Mutating a minibinder against a bacterial CBS domain protein

The target is a putative bacterial signal transduction protein with CBS domains, and the chain used here may be only part of it.

Target sequence: MKVKDIMTTDVLMVGESATVADAIEFMKEKRVRSLIVDRHNDKDSYGIVTTSDIIFKTVGKKENLKSVKIGEIMTKPAISINSNSSIEDAVGMMADLKITHLPVIDKNQLVGIISNIDILYNL

The site spans a helical face (D89, G92, M93, D96, L97), loop stretches at K43 to S45 and K76 to S85, and a strand running into a loop at I105 to N108. The binder is a helical miniprotein of 73 residues.

Starting sequence: HATNRELIEIFRDYLEQIDEISSAEARELVQIVADEVDDPEVKEQLRRLVKWAPVMDPKNALHTMVSILEQGQ

Co-folded model of the target and the binder:
């Protein structure tokens, strides 16, 4: 089984200048636990922000959610995997690097996202 | 330090200039940098990146390498 067989292709994105409050509302409306942060151009990298990142980096530090920008708390570059990679490699990578979501990038283009929960539900 | 700073600048410039790079070439570059750095924690992170580079987009692997170097300063 390969990453492309279970990845989500309708990848939801946010700008780095969006506030955390707006990102939370977007995540709630779309019922997603992560957002990809768009890059400036094809020479730049994508970022990623998760609900856990928001909780630990803003709520845990008593930050003002309406003023903190996604770019201040995101992980950039978002560590990614190729769509043709095995699910076993995706799991190994997530475990080794202690991450739960991988953007799927082929030839410098974002083509999907895969999570540990997606893998679990397709065992 | 100056070595990590020099490597960061070299690879930022490289990423701006290149159109394509293979996964094998990216892995080799990460391996070379892993061998050059002295900081054992940075070296270990780069060795981990060498392990996963074959299943990563090669530009993403190089961006990740630069980020590891930046965090080690």
């Amino acid at each position: 089984m390969k990453v492309k067989d279970i990845m989500t292709t309708d990848v939801l994105m946010v700008g780095e200048s969006a506030t955390v409050a707006d990102a939370i509302e977007f995540m709630k409306e779309k019922r997603v636990r992560s957002l990809i942060v768009d890059r400036h151009n094809d020479k730049d990298s994508y970022g990623i922000v998760t609900t856990s990142d928001i909780i630990f980096k803003t709520v845990g530090k008593k930050e003002n959610l309406k003023s903190v920008k996604i770019g201040e708390i995101m992980t950039k570059p978002a560590i990614s995997i190729n769509s043709n990679s095995s699910i076993e490699d995706a799991v190994g990578m997530m475990a080794d690097l202690k991450i739960t979501h991988l953007p799927v990038i082929d030839k410098n283009q974002l083509v999907g996202i895969i999570s540990n929960i997606d893998i679990l539900y397709n065992l | 330090h100056a070595t990590n700073r020099e490597l960061i600048e070299i690879f930022r410039d490289y990423l701006e200039q290149i159109d394509e790079i293979s996964s094998a070439e990216a892995r080799e570059l990460v391996q070379i940098v892993a061998d050059e750095v002295d900081d054992p924690e940075v070296k270990e992170q780069l060795r981990r990146l060498v392990k996963w580079a074959p299943v990563m987009d090669p530009k993403n692997a190089l961006h990740t390498m630069v980020s590891i170097l930046e965090q080690g300063q």

At the start, the binder's helix 3 lies against the target's helical face, the following loop meets target N82 and I105, and helix 4 runs along the target's loops. All structures and binding effects described here are computed, not measured. Each step mutates the parent sequence, meaning the best binder so far, and is compared with it.

Step 1, T64V, is predicted to stabilize the complex. In helix 4, threonine touches target I79, while valine reaches both I79 and P77. Replacing a hydroxyl with a methyl probably suits this nonpolar patch. V64 enters the parent sequence.

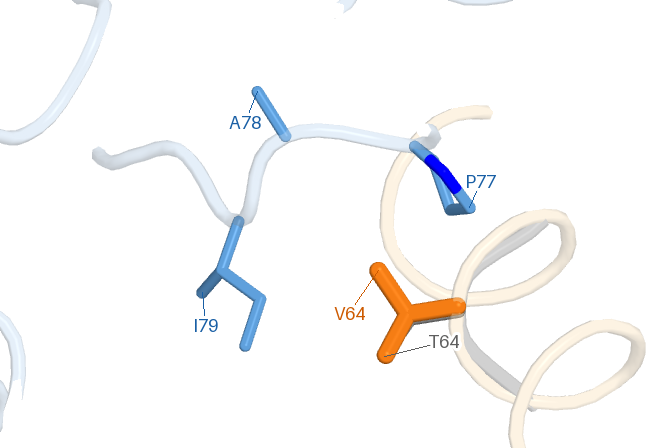
T64V beside target P77, A78 and I79, with the old side chain gray, the new one orange and target residues blue. In every panel, a dashed line is a polar contact in that particular model; the text follows the consensus of the predictions, so the two can differ.

Step 2, V55S, leaves predicted stability about the same. This loop position gives up packing against target I81, S85 and D89 but keeps its backbone hydrogen bonds to N82 and S85. New hydrogen bonds, from the serine to target D89 and from the binder's M56 backbone to target N82, may compensate. The parent keeps valine.

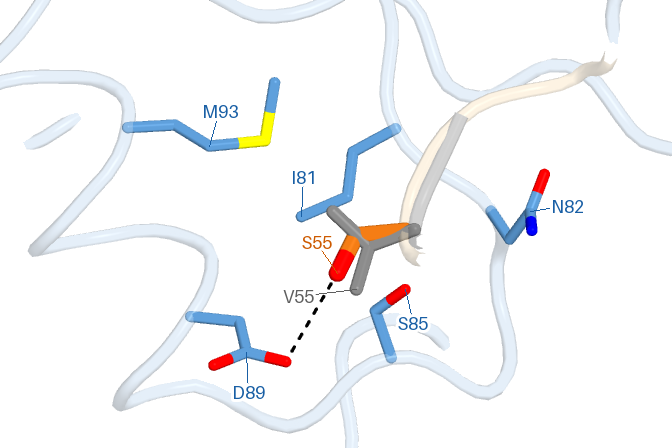
V55S among target I81, N82, S85 and D89.

Step 3 makes E16Q, with no appreciable predicted effect. Either side chain in helix 1 only grazes target K43, so the charge seems to matter little. The mutation is not kept.

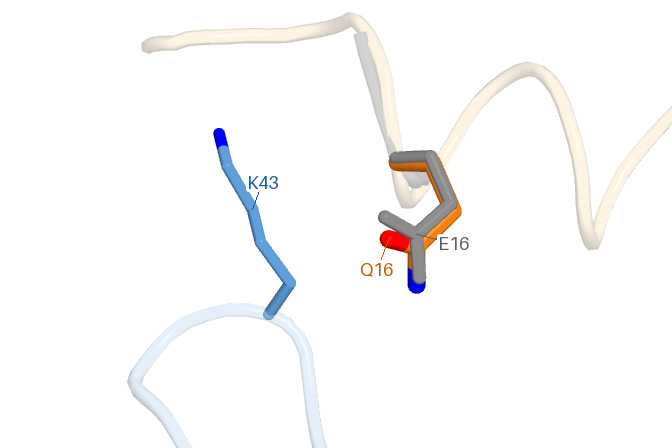
E16Q near target K43.

Step 4 combines E16Q, R48K and K59L, which together are predicted to stabilize the complex. In helix 3, arginine 48 rests on target L97 in the parent, whereas lysine contacts both D96 and L97 and hydrogen bonds to the D96 backbone. In helix 4, leucine 59 preserves contact with target N108 while removing a positive charge close to target K43. Either change could help, but neither is tested alone, and binder Q16 remains peripheral. All three join the parent sequence.

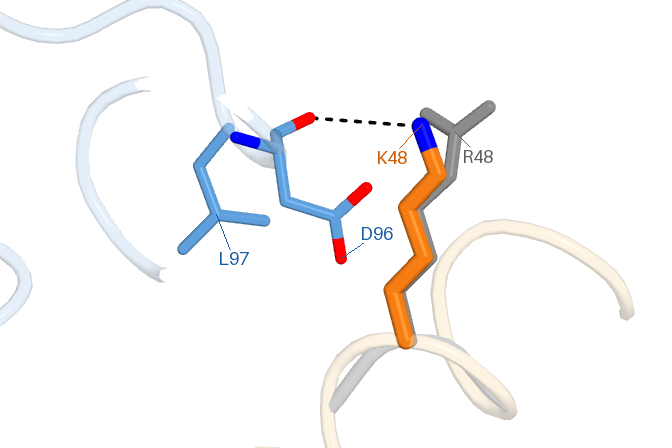
R48K beside target D96 and L97.

In step 5, V55A is predicted to be roughly neutral. Alanine loses the packing against target I81 and D89, but the backbone bonds to N82 and S85 persist, and binder M56 again gains one to target N82. As with serine, the backbone appears to matter more than the side chain. The parent is unchanged.

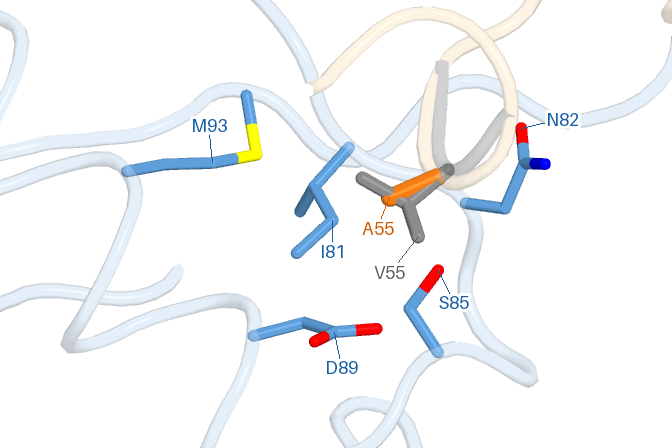
V55A among target I81, N82, S85 and D89.

Step 6, W52S, is predicted to destabilize the complex severely. The tryptophan in helix 3 spreads over target D89, G92, M93, D96 and L97 and hydrogen bonds to D96. Serine reaches only M93, and binder K48 also loses its packing. The broad ring probably fills the shallow space over target G92 as a small side chain cannot. W52 stays.

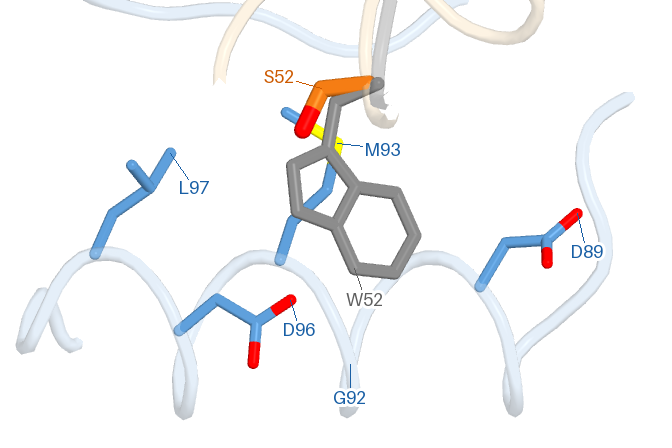
W52S against target D89, G92, M93, D96 and L97.

Step 7 brings L15F, D57L and H63F, and the prediction is a large destabilization. Binder D57, in the loop before helix 4, touches target I105 and hydrogen bonds to the backbone of K107 and N108; leucine merely rests against N108. Phenylalanine 63 still covers target D44, S45 and P77 but lacks histidine's bond to the K43 backbone. Binder position 15 remains marginal. The lost hydrogen bonds are a likely cause, and the set is dropped.

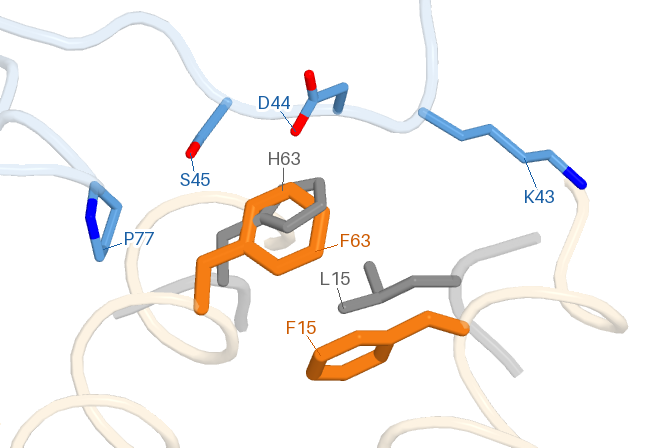
H63F and L15F with target K43, D44, S45 and P77.

Step 8, with L15G, Q17E and V55Y, is predicted to destabilize the complex. Binder positions 15 and 17 lose their faint contact with target K43, and the binder's I18 backbone stops bonding to it. Tyrosine 55 loses target I81 and S85, while binder W52 loses target D89. The ring may crowd this spot, and glycine may loosen helix 1. None is carried forward.

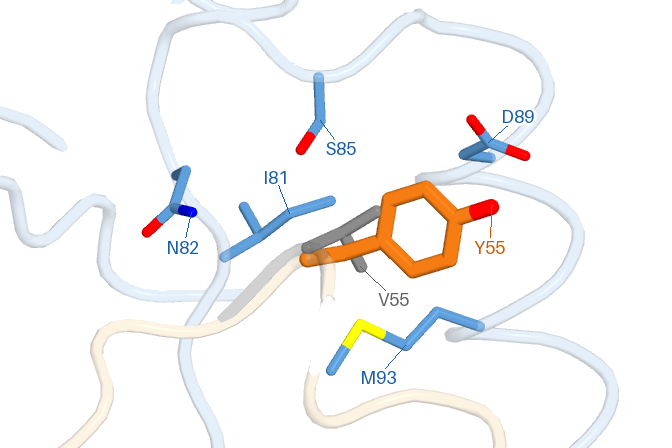
V55Y among target I81, N82, S85 and D89.

In step 9, W52V, D57E and L59A are predicted to destabilize the complex strongly. Valine 52, like serine, touches only target M93, and binder K48 lets go of target D96 and L97. Glutamate 57 keeps target I105 and the bond to K107 but not the bond to N108, and alanine 59 has no steady contact. Given step 6, losing tryptophan could explain much of this. The parent stands.

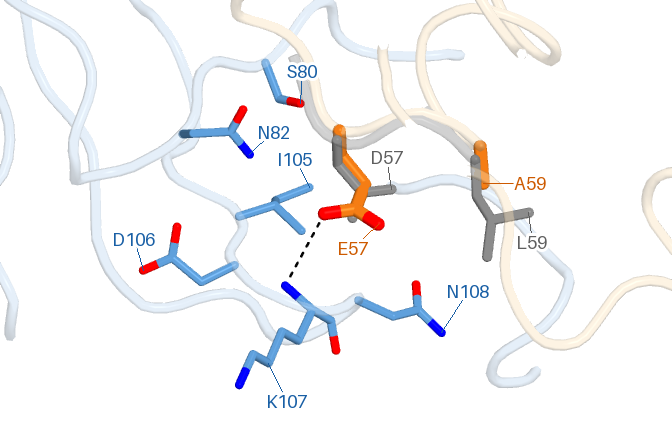
D57E and L59A near target I105, K107 and N108.

Step 10 makes D57V alone, and a large destabilization is predicted. Valine still touches target I105, but its side chain cannot hydrogen bond to the K107 and N108 backbone. Nearby, binder V55 loses its bond to target S85, and binder L59 leaves target N108. Aspartate seems to anchor the whole loop, and it is retained.

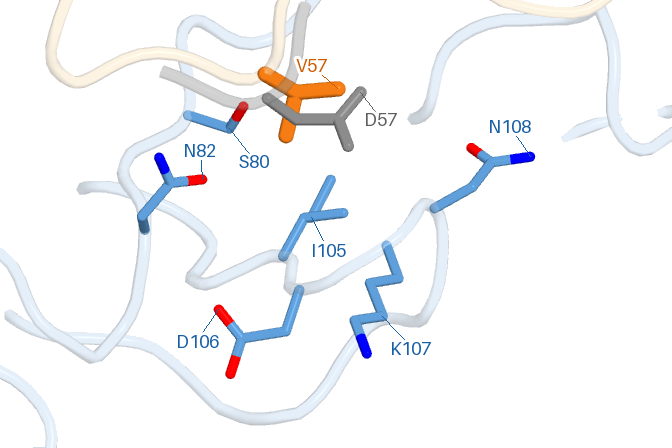
D57V near target I105, D106, K107 and N108.

Step 11 joins D19S, V55Y and L59A, a set predicted to destabilize the complex. Serine 19 gives up the salt bridge to target K43, and alanine 59 hardly reaches target N108. Tyrosine 55 again loses target I81 and S85, and binder W52 again loses target D89. The repeat casts suspicion on tyrosine without isolating it. The set is discarded.

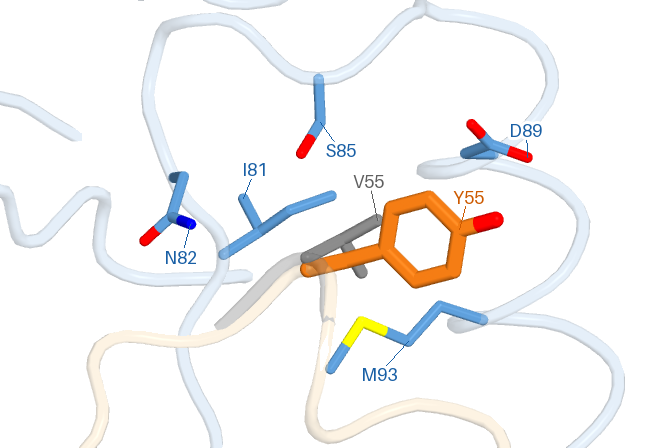
V55Y beside target I81, N82, D89 and M93.

For step 12, K48Y, V55T and N60S, the complex is predicted to be heavily destabilized. Tyrosine 48 touches target D96 but loses L97 and the bond to the D96 backbone. Serine 60 keeps a bond to target S80 yet seems too short to reach the backbone of A78 and S80 as asparagine does. Threonine 55 preserves its backbone bonds but leaves target I81. The cost may be shared, and the parent stays as it is.

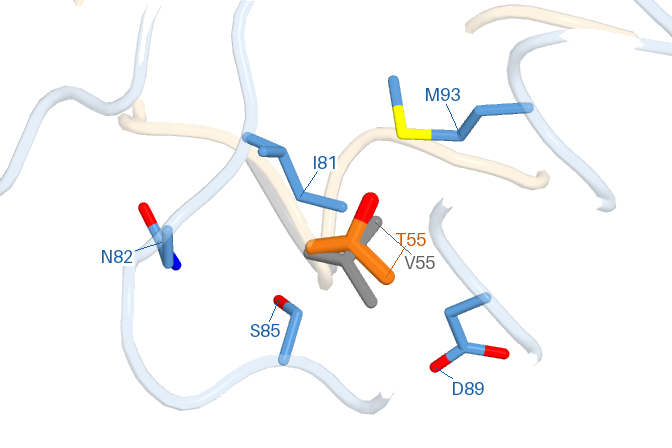
V55T among target I81, N82, S85 and D89.

Step 13 introduces I18Y, H63V and V64M and is predicted to destabilize the complex greatly. Target K43 loses its hydrogen bonds with binder positions 18 and 63 and its salt bridge with binder D19. Valine 63 also loses target P77, while methionine 64 adds A78. Weakened polar contact around target K43 plausibly outweighs the added packing. These mutations are set aside.

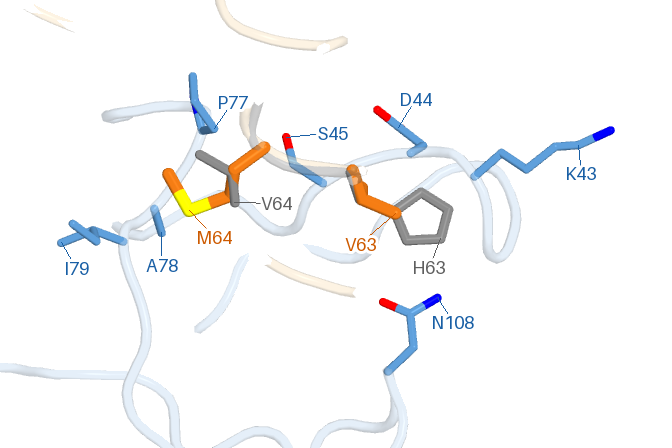
H63V and V64M near target K43, D44, S45, P77 and I79, with the old binder laid onto the new pose.

Step 14, N60H, is predicted to destabilize the complex. The asparagine in helix 4 hydrogen bonds to target A78 and S80, whereas histidine leans on S45 and I105 instead. The ring apparently cannot match the amide's bonding geometry, so N60 stays.

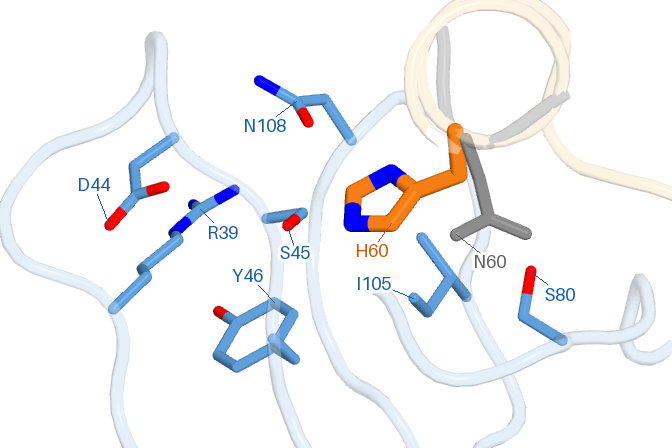
N60H among target S45, S80 and I105.

With I18V in step 15, predicted stability is essentially unchanged. This loop residue bonds to target K43 through its backbone, which valine does too. The parent keeps isoleucine.

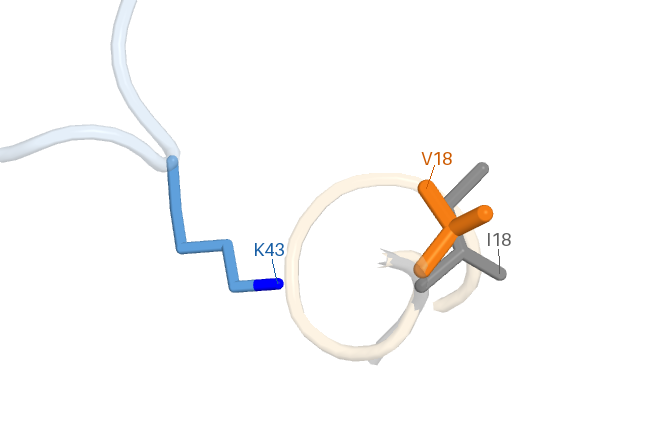
I18V beside target K43.

Step 16 combines K51V, V55I and D57L, with severe destabilization predicted. Valine 51 loses the salt bridge to target D96. Isoleucine 55 stays bonded to target N82 but trades S85 and D89 for M93. Leucine 57 again lacks the bonds to target K107 and N108, a loss that step 10 suggests could be enough by itself. Nothing is kept.

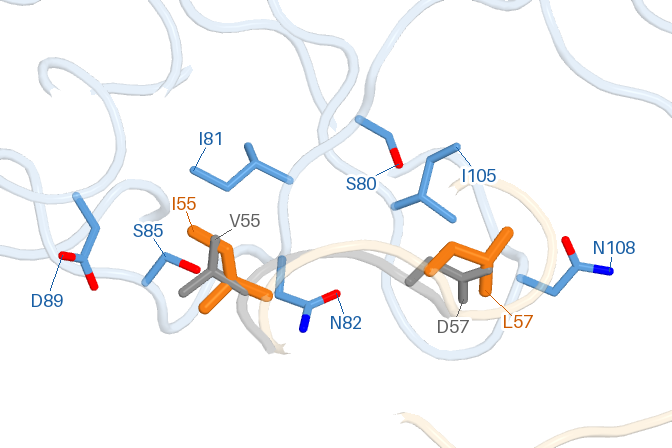
V55I and D57L with target I81, N82, I105 and N108.

Step 17, V64L, is predicted neither to stabilize nor to destabilize the complex appreciably. Leucine covers target P77 and I79 just as valine does, and valine remains.

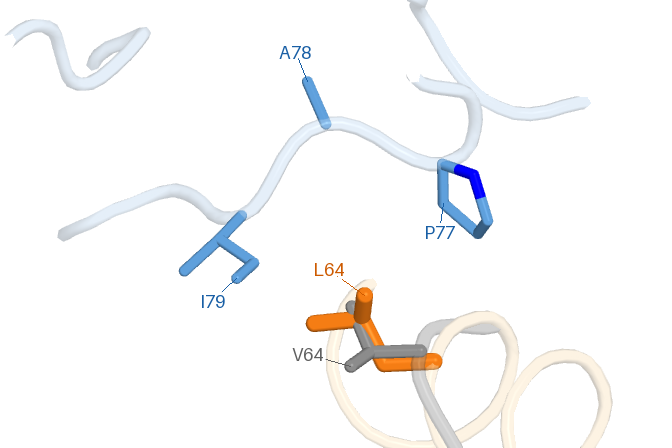
V64L beside target P77, A78 and I79.

In step 18, V64I makes little predicted difference. Isoleucine also sits on target P77 and I79, so this patch seems to accept several aliphatic shapes. A salt bridge appears between binder K48 and target D96 without evident benefit. The parent is unchanged.

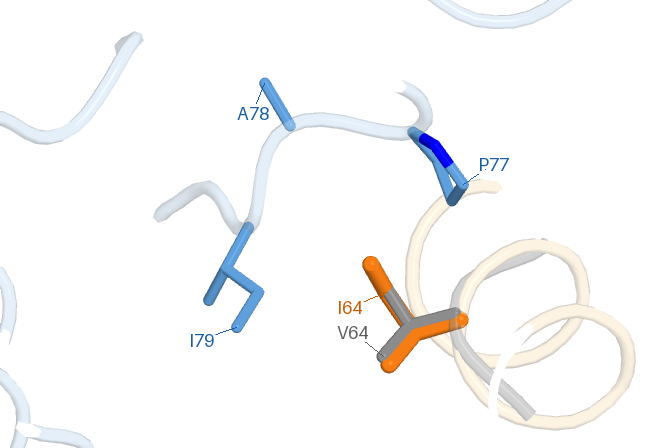
V64I beside target P77, A78 and I79.

Step 19 makes I18V, D19W and S67A, and predicted stability holds about level. Valine 18 keeps the backbone bond to target K43, tryptophan 19 replaces the salt bridge with packing against that lysine, and alanine 67 touches target P77 as serine does. The salt bridge therefore looks replaceable, at least in this combination. The set is not adopted.

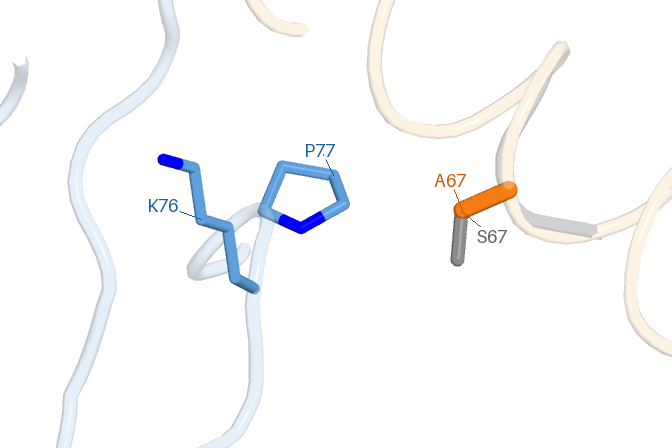
S67A near target K76 and P77.

The best design overall is the parent sequence from step 4, carrying E16Q, R48K, K59L and T64V. It is predicted to form a more stable complex than the starting binder, and its interface is modelled with confidence.

Final sequence: HATNRELIEIFRDYLQQIDEISSAEARELVQIVADEVDDPEVKEQLRKLVKWAPVMDPLNALHVMVSILEQGQ

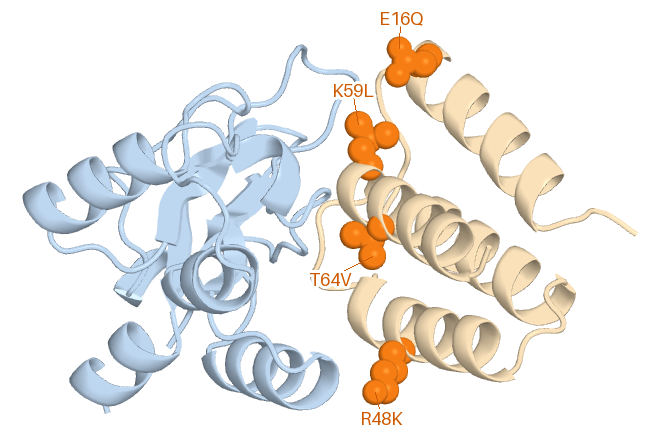
The final complex, with the target pale blue, the binder pale orange and side chains that differ from the start as orange spheres.

Against this target, the predictions favor a binder with tryptophan at 52 across the helical face around target G92 and M93, aspartate at 57 bonding to the backbone of target K107 and N108, and asparagine at 60 bonding to target A78 and S80. Single mutations support each of these, as they do a valine, leucine or isoleucine at 64 over target P77 and I79. Histidine at 63, lysine at 48 and 51 near target D96, and an uncharged leucine at 59 also appear favored, though only on evidence from combined mutations.

Binder positions 16, 18, 19 and 67 tolerate some change, and 55 accepts valine, alanine or serine with its backbone paired to target N82. The predictions argue against shrinking W52, against trading the hydrogen bonds of D57 or N60 for packing alone and, less certainly, against a nonpolar residue at 63 or a bulky ring at 55.